The starting design is an 85-residue helical minibinder that lays its second and third helices against an Imm42 family immunity protein from Psychrobacter. Nothing here has been made or assayed, so all structures and effects on binding are computed predictions.

Target: MQYTMNEDKTFGFQWDVDSRSNGFIYGIVQIIIGDKIYPTSLPSENHYTLTTIFGNLKSSFDEKLYCGEYNNQDFGEKKFDIEKYNNSQLDNVLYIGTSYMGSGVSESFDLDSLLLCMGYSDNIERLFYSFDYGESFSEIRYPKGTVESVIRALPTYKDLESFII

Starting design: MIEKIIEYIEDLKEYIENNEKLEEKHKRFLIFTLNAFKNIFEYIDKKIKETGSRLGLLAVAKRQFGNFLEELKGFDALREFFERR

On helix 2, the binder's F32 sits among the target's I82, Y85, L115 and F137, while its R28 pairs with target E135. Helix 3 runs along the target's N56 to L65 stretch and reaches Y100. Each design is compared with the incumbent, the best one so far.

Q64Y scores far below the starting design. The binder's Q64, on helix 3, hydrogen bonds to the backbone of target N56 and rests against S59. With tyrosine there is no reliable placement of the binder, perhaps because a rigid ring fits this polar spot poorly.

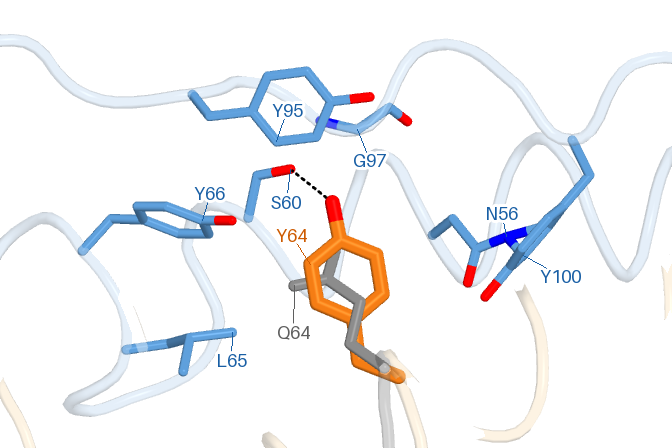
Q64Y near target N56, S60 and Y66, with the old side chain gray, the new one orange and target residues blue. These views use one predicted model apiece and draw its polar contacts as dashes; the text follows the consensus of the predictions, so the two can differ.

For L57K, also on helix 3, the predicted effect is positive. Leucine lies against target K64 and L65, whereas lysine hydrogen bonds to the backbone of target E63 and K64. The binder's V60 also gains contact with E63. An amine reaching backbone carbonyls plausibly explains the gain, and L57K becomes the incumbent.

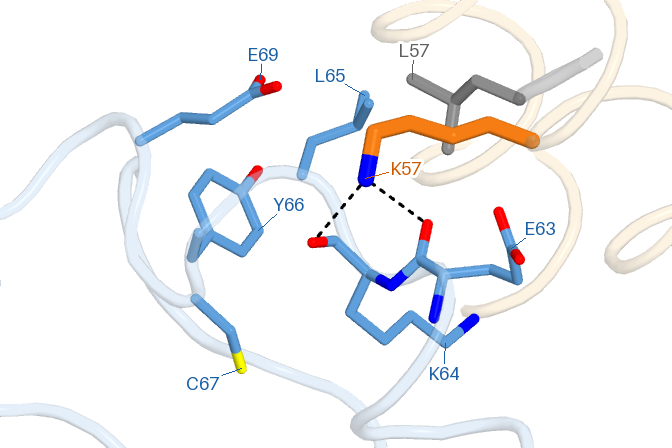
L57K beside target E63, K64 and L65.

Adding Q64R has a strongly negative predicted effect. In this incumbent, glutamine hydrogen bonds to target S60 and the N56 backbone, but arginine only grazes them. Helix 2 loses contacts too, including the bond from binder R28 to the target's Y133 backbone, which suggests that the binder shifts. The change is dropped.

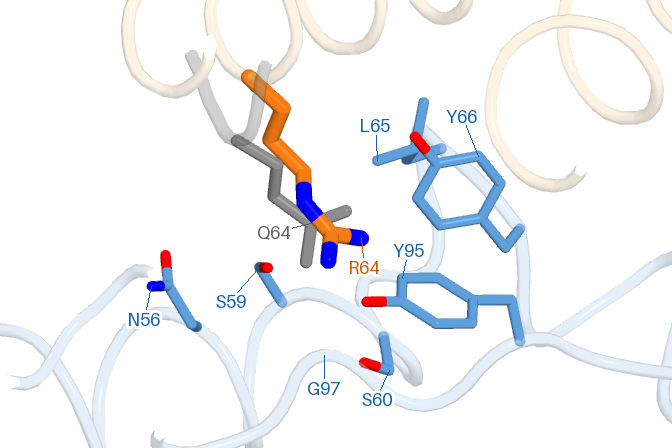
Q64R among target N56, S59, S60 and Y66.

K25E lands far below the incumbent. Both side chains lean on target Y133 from helix 2, though the distant bond from binder K57 to target E63 disappears. The contacts say little about so large a drop. Repulsion from the target's nearby D110 is one possibility.

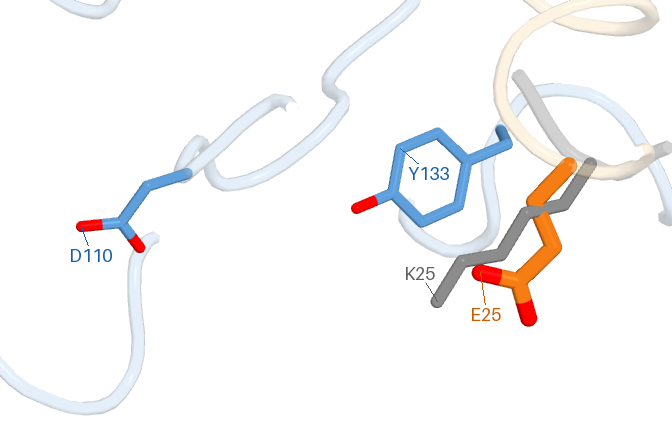
K25E next to target D110 and Y133.

With R28W, the predicted effect is strongly negative. The binder's arginine forms a salt bridge with target E135 and hydrogen bonds to the backbone of D132 and Y133. Tryptophan cannot supply that charge or spread of donors, which may be why no dependable complex emerges.

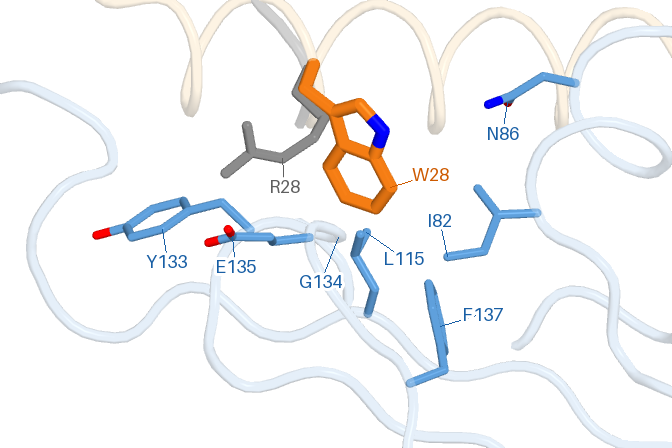
R28W overlaid on the earlier pose, near target Y133, G134 and E135.

T33I+K57A scores above the incumbent. On helix 2, threonine hardly reaches target Y95 and L115, while isoleucine packs against both. Alanine at 57 gives up lysine's backbone bonds and rests on target L65, and the binder's G74 gains a backbone bond to target S106. Filling out a hydrophobic patch is an appealing explanation, but neither change is tested alone. Both carry forward.

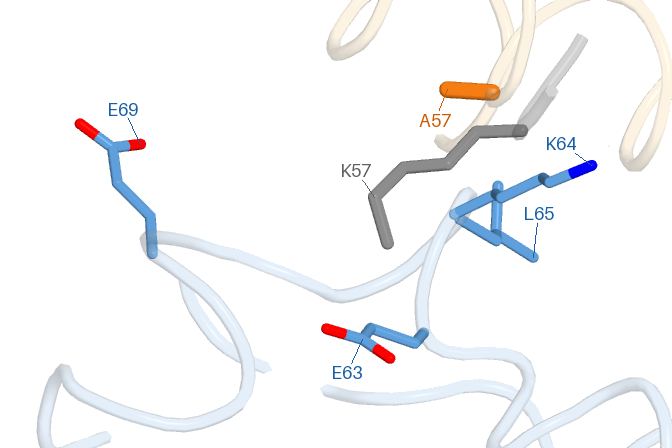
K57A beside target E63, K64 and L65.

N35Y puts the design far below the new incumbent. Tyrosine still touches target N86 from helix 2 but lacks asparagine's hydrogen bond to it. Contacts from binder A36 to target Y85 and binder G74 to target S106 also go. A small amide partner seems to suit N86 better than a ring.

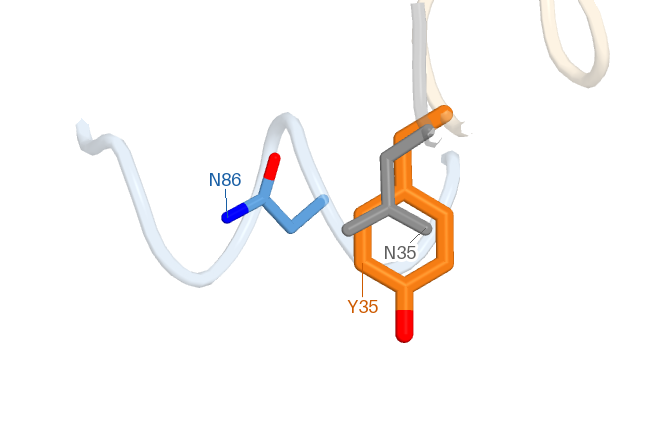
N35Y against target N86.

Q64R, now on the T33I+K57A incumbent, has a positive predicted effect. Here glutamine touches only target S59, bonding to its backbone. Arginine packs along target S59, S60 and L65 and hydrogen bonds to S60, Y66 and the Y95 backbone, although binder G74 loses its bond to target S106. The same change fared very badly with T33 and K57 present, so those positions apparently influence whether arginine can settle in. This design takes over as incumbent.

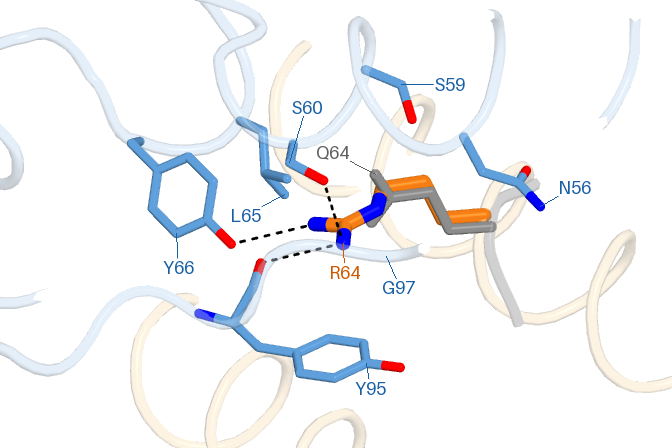
Q64R among target S59, S60, L65, Y66 and Y95.

The predicted effect of F32H is heavily negative. The binder's phenylalanine fills a pocket formed by target I82, Y85, L115, C117 and F137. Histidine is smaller and more polar, probably a poor match for that greasy lining, and the binder no longer finds a well-defined position.

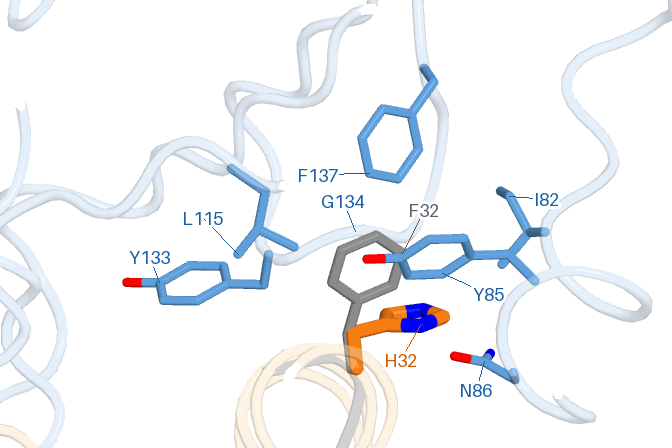
F32H overlaid on the earlier pose, among target I82, Y85, L115 and F137.

L55Y+F68D scores far below the incumbent. Both sit on helix 3, where L55 makes no lasting target contact and F68 packs against target Y100. The variant has no trustworthy binding mode. Swapping an aromatic contact for a charge could be responsible, but so could disturbing the binder's own fold at 55.

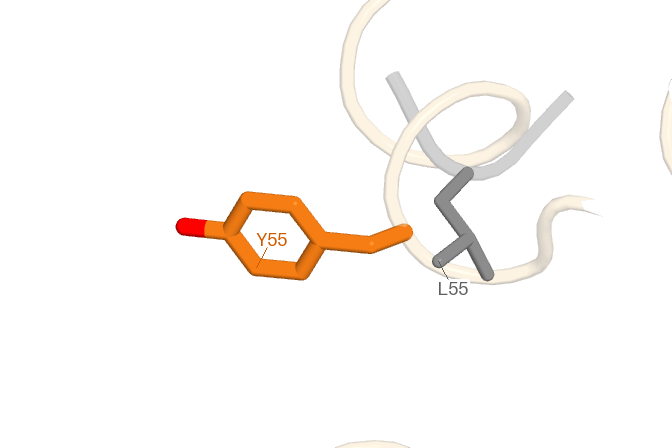
L55Y overlaid on the earlier pose, with no target residue close enough to draw.

Y43K comes out about level with the incumbent. The helix 2 tyrosine only brushes target Y66 and Q73, whereas lysine forms a salt bridge with target D91. Binder R63 also pairs with target D62. Exposed ion pairs often gain little over being solvated, which may apply here, and the change is not kept.

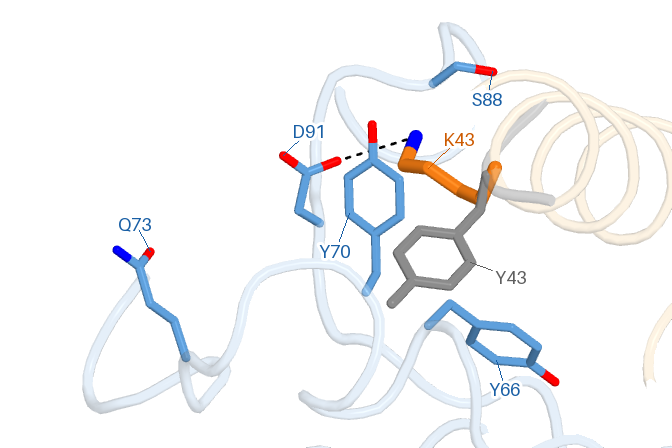
Y43K near target Y66, Q73 and D91.

For F29K, the predicted effect is roughly neutral. Phenylalanine on helix 2 contacts target S113, L115 and Y133. Lysine keeps the L115 and Y133 contacts, adds L111, forms a salt bridge with D112 and bonds to the backbone of D112 and L114. These polar gains seem to balance the loss of the ring, so the incumbent stays.

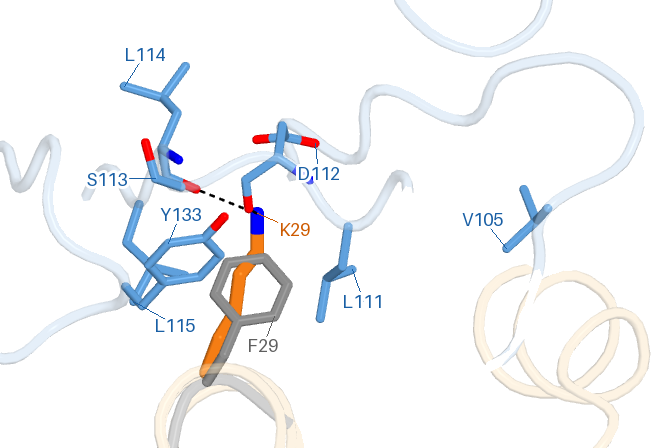
F29K among target L111, D112, L115 and Y133.

F68D+E71S falls far below the incumbent. Binder F68 lies against target Y100, and binder E71, further along helix 3, hydrogen bonds to S99 while touching Y100 and M101. With both replaced, the complex cannot be modelled reliably. F68D has now featured in both poorly scoring pairs, making it suspect, though it is never isolated.

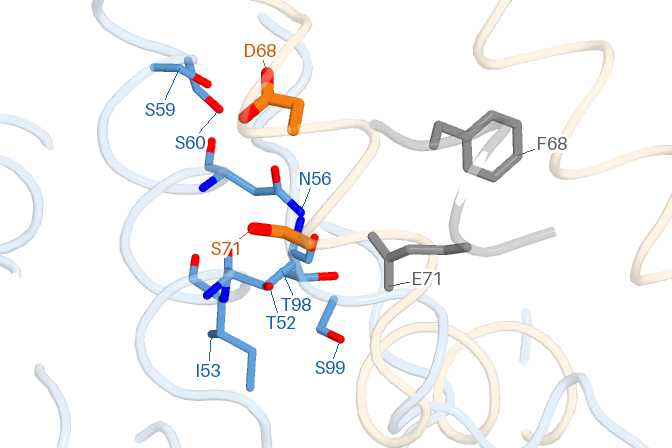
F68D+E71S overlaid on the earlier pose, near target T52, N56, T98 and S99.

F75W brings a large negative predicted effect. The phenylalanine, in the binder's loop after helix 3, rests on target S106. Tryptophan leaves the binder's placement uncertain, possibly because the larger ring crowds this target loop.

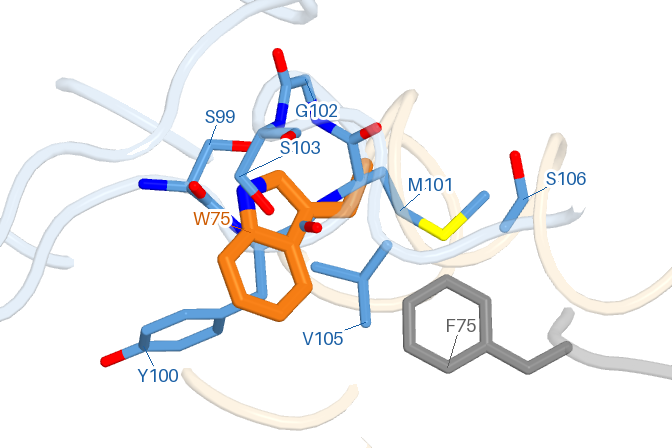
F75W overlaid on the earlier pose, near target Y100, M101 and S106.

A36Q also scores far below the incumbent. Like alanine, glutamine touches target Y85 and Y95 from helix 2. Some packing is gained elsewhere, but binder N35 and E42 lose their hydrogen bonds to target N86 and S88, and binder R64 loses packing on S60. The longer side chain likely nudges the helix out of place.

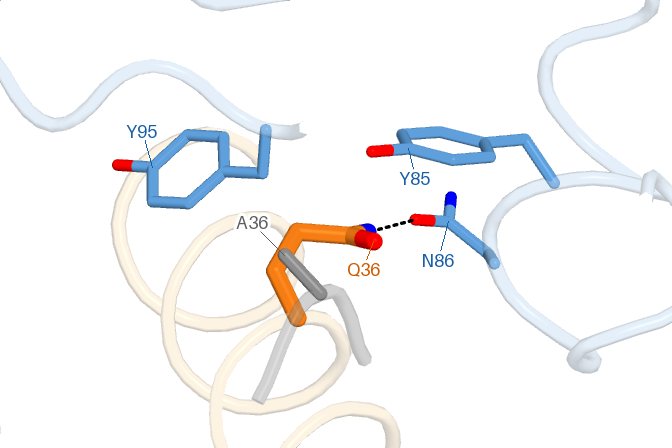
A36Q against target Y85, N86 and Y95.

With E71V, the predicted effect is sharply negative, and no convincing complex forms. Valine can neither make glutamate's hydrogen bond to target S99 nor reach as far along Y100 and M101, and it is less suited to a helix. Together with the serine-containing pair, this suggests that shortening the binder's E71 is costly.

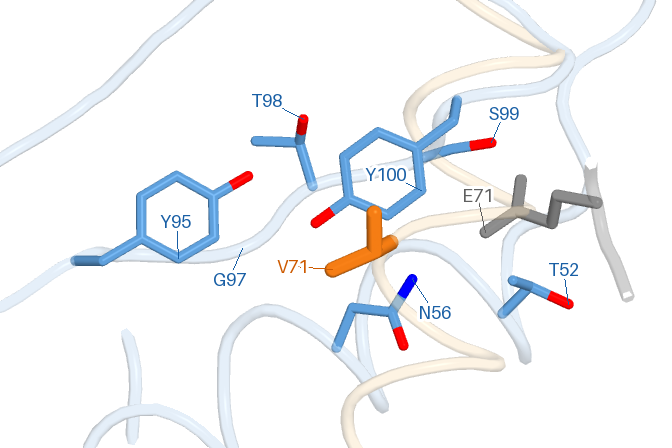
E71V overlaid on the earlier pose, near target T98, S99 and Y100.

The best design overall is T33I+L57A+Q64R relative to the start. It scores far above the starting design, and its modelled interface is a confident one.

Final design: MIEKIIEYIEDLKEYIENNEKLEEKHKRFLIFILNAFKNIFEYIDKKIKETGSRLGALAVAKRRFGNFLEELKGFDALREFFERR

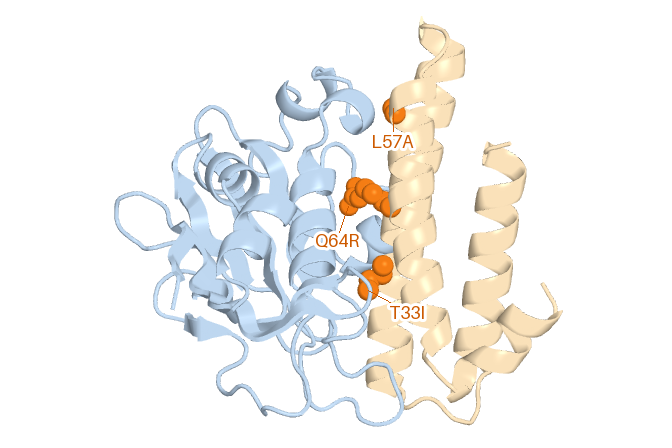
The final complex, with the target pale blue, the binder pale orange and the changed side chains as orange spheres.

On helix 2, the predictions favor a hydrophobic center: phenylalanine at binder position 32 for the target's I82, Y85 and L115 pocket, and a small residue at 36 against Y85 and Y95. Isoleucine at 33 extends this patch, though its support comes only alongside A57. Around that center, they favor arginine at 28 for target E135, lysine over glutamate at 25, and asparagine at 35 for target N86. Binder positions 29 and 43 accept lysine without a net gain.

On helix 3 and the loop after it, they favor arginine at 64 bonding to target S60, Y66 and Y95, but only in the background with I33 and A57. They also favor glutamate at 71 for target S99, phenylalanine at 75 and, less certainly, phenylalanine at 68 against target Y100. The changes to avoid are large rings in place of the hydrogen-bonding residues at binder positions 28, 35 and 64, polarity at 32, extra bulk at 36 or 75, and a short side chain at 71.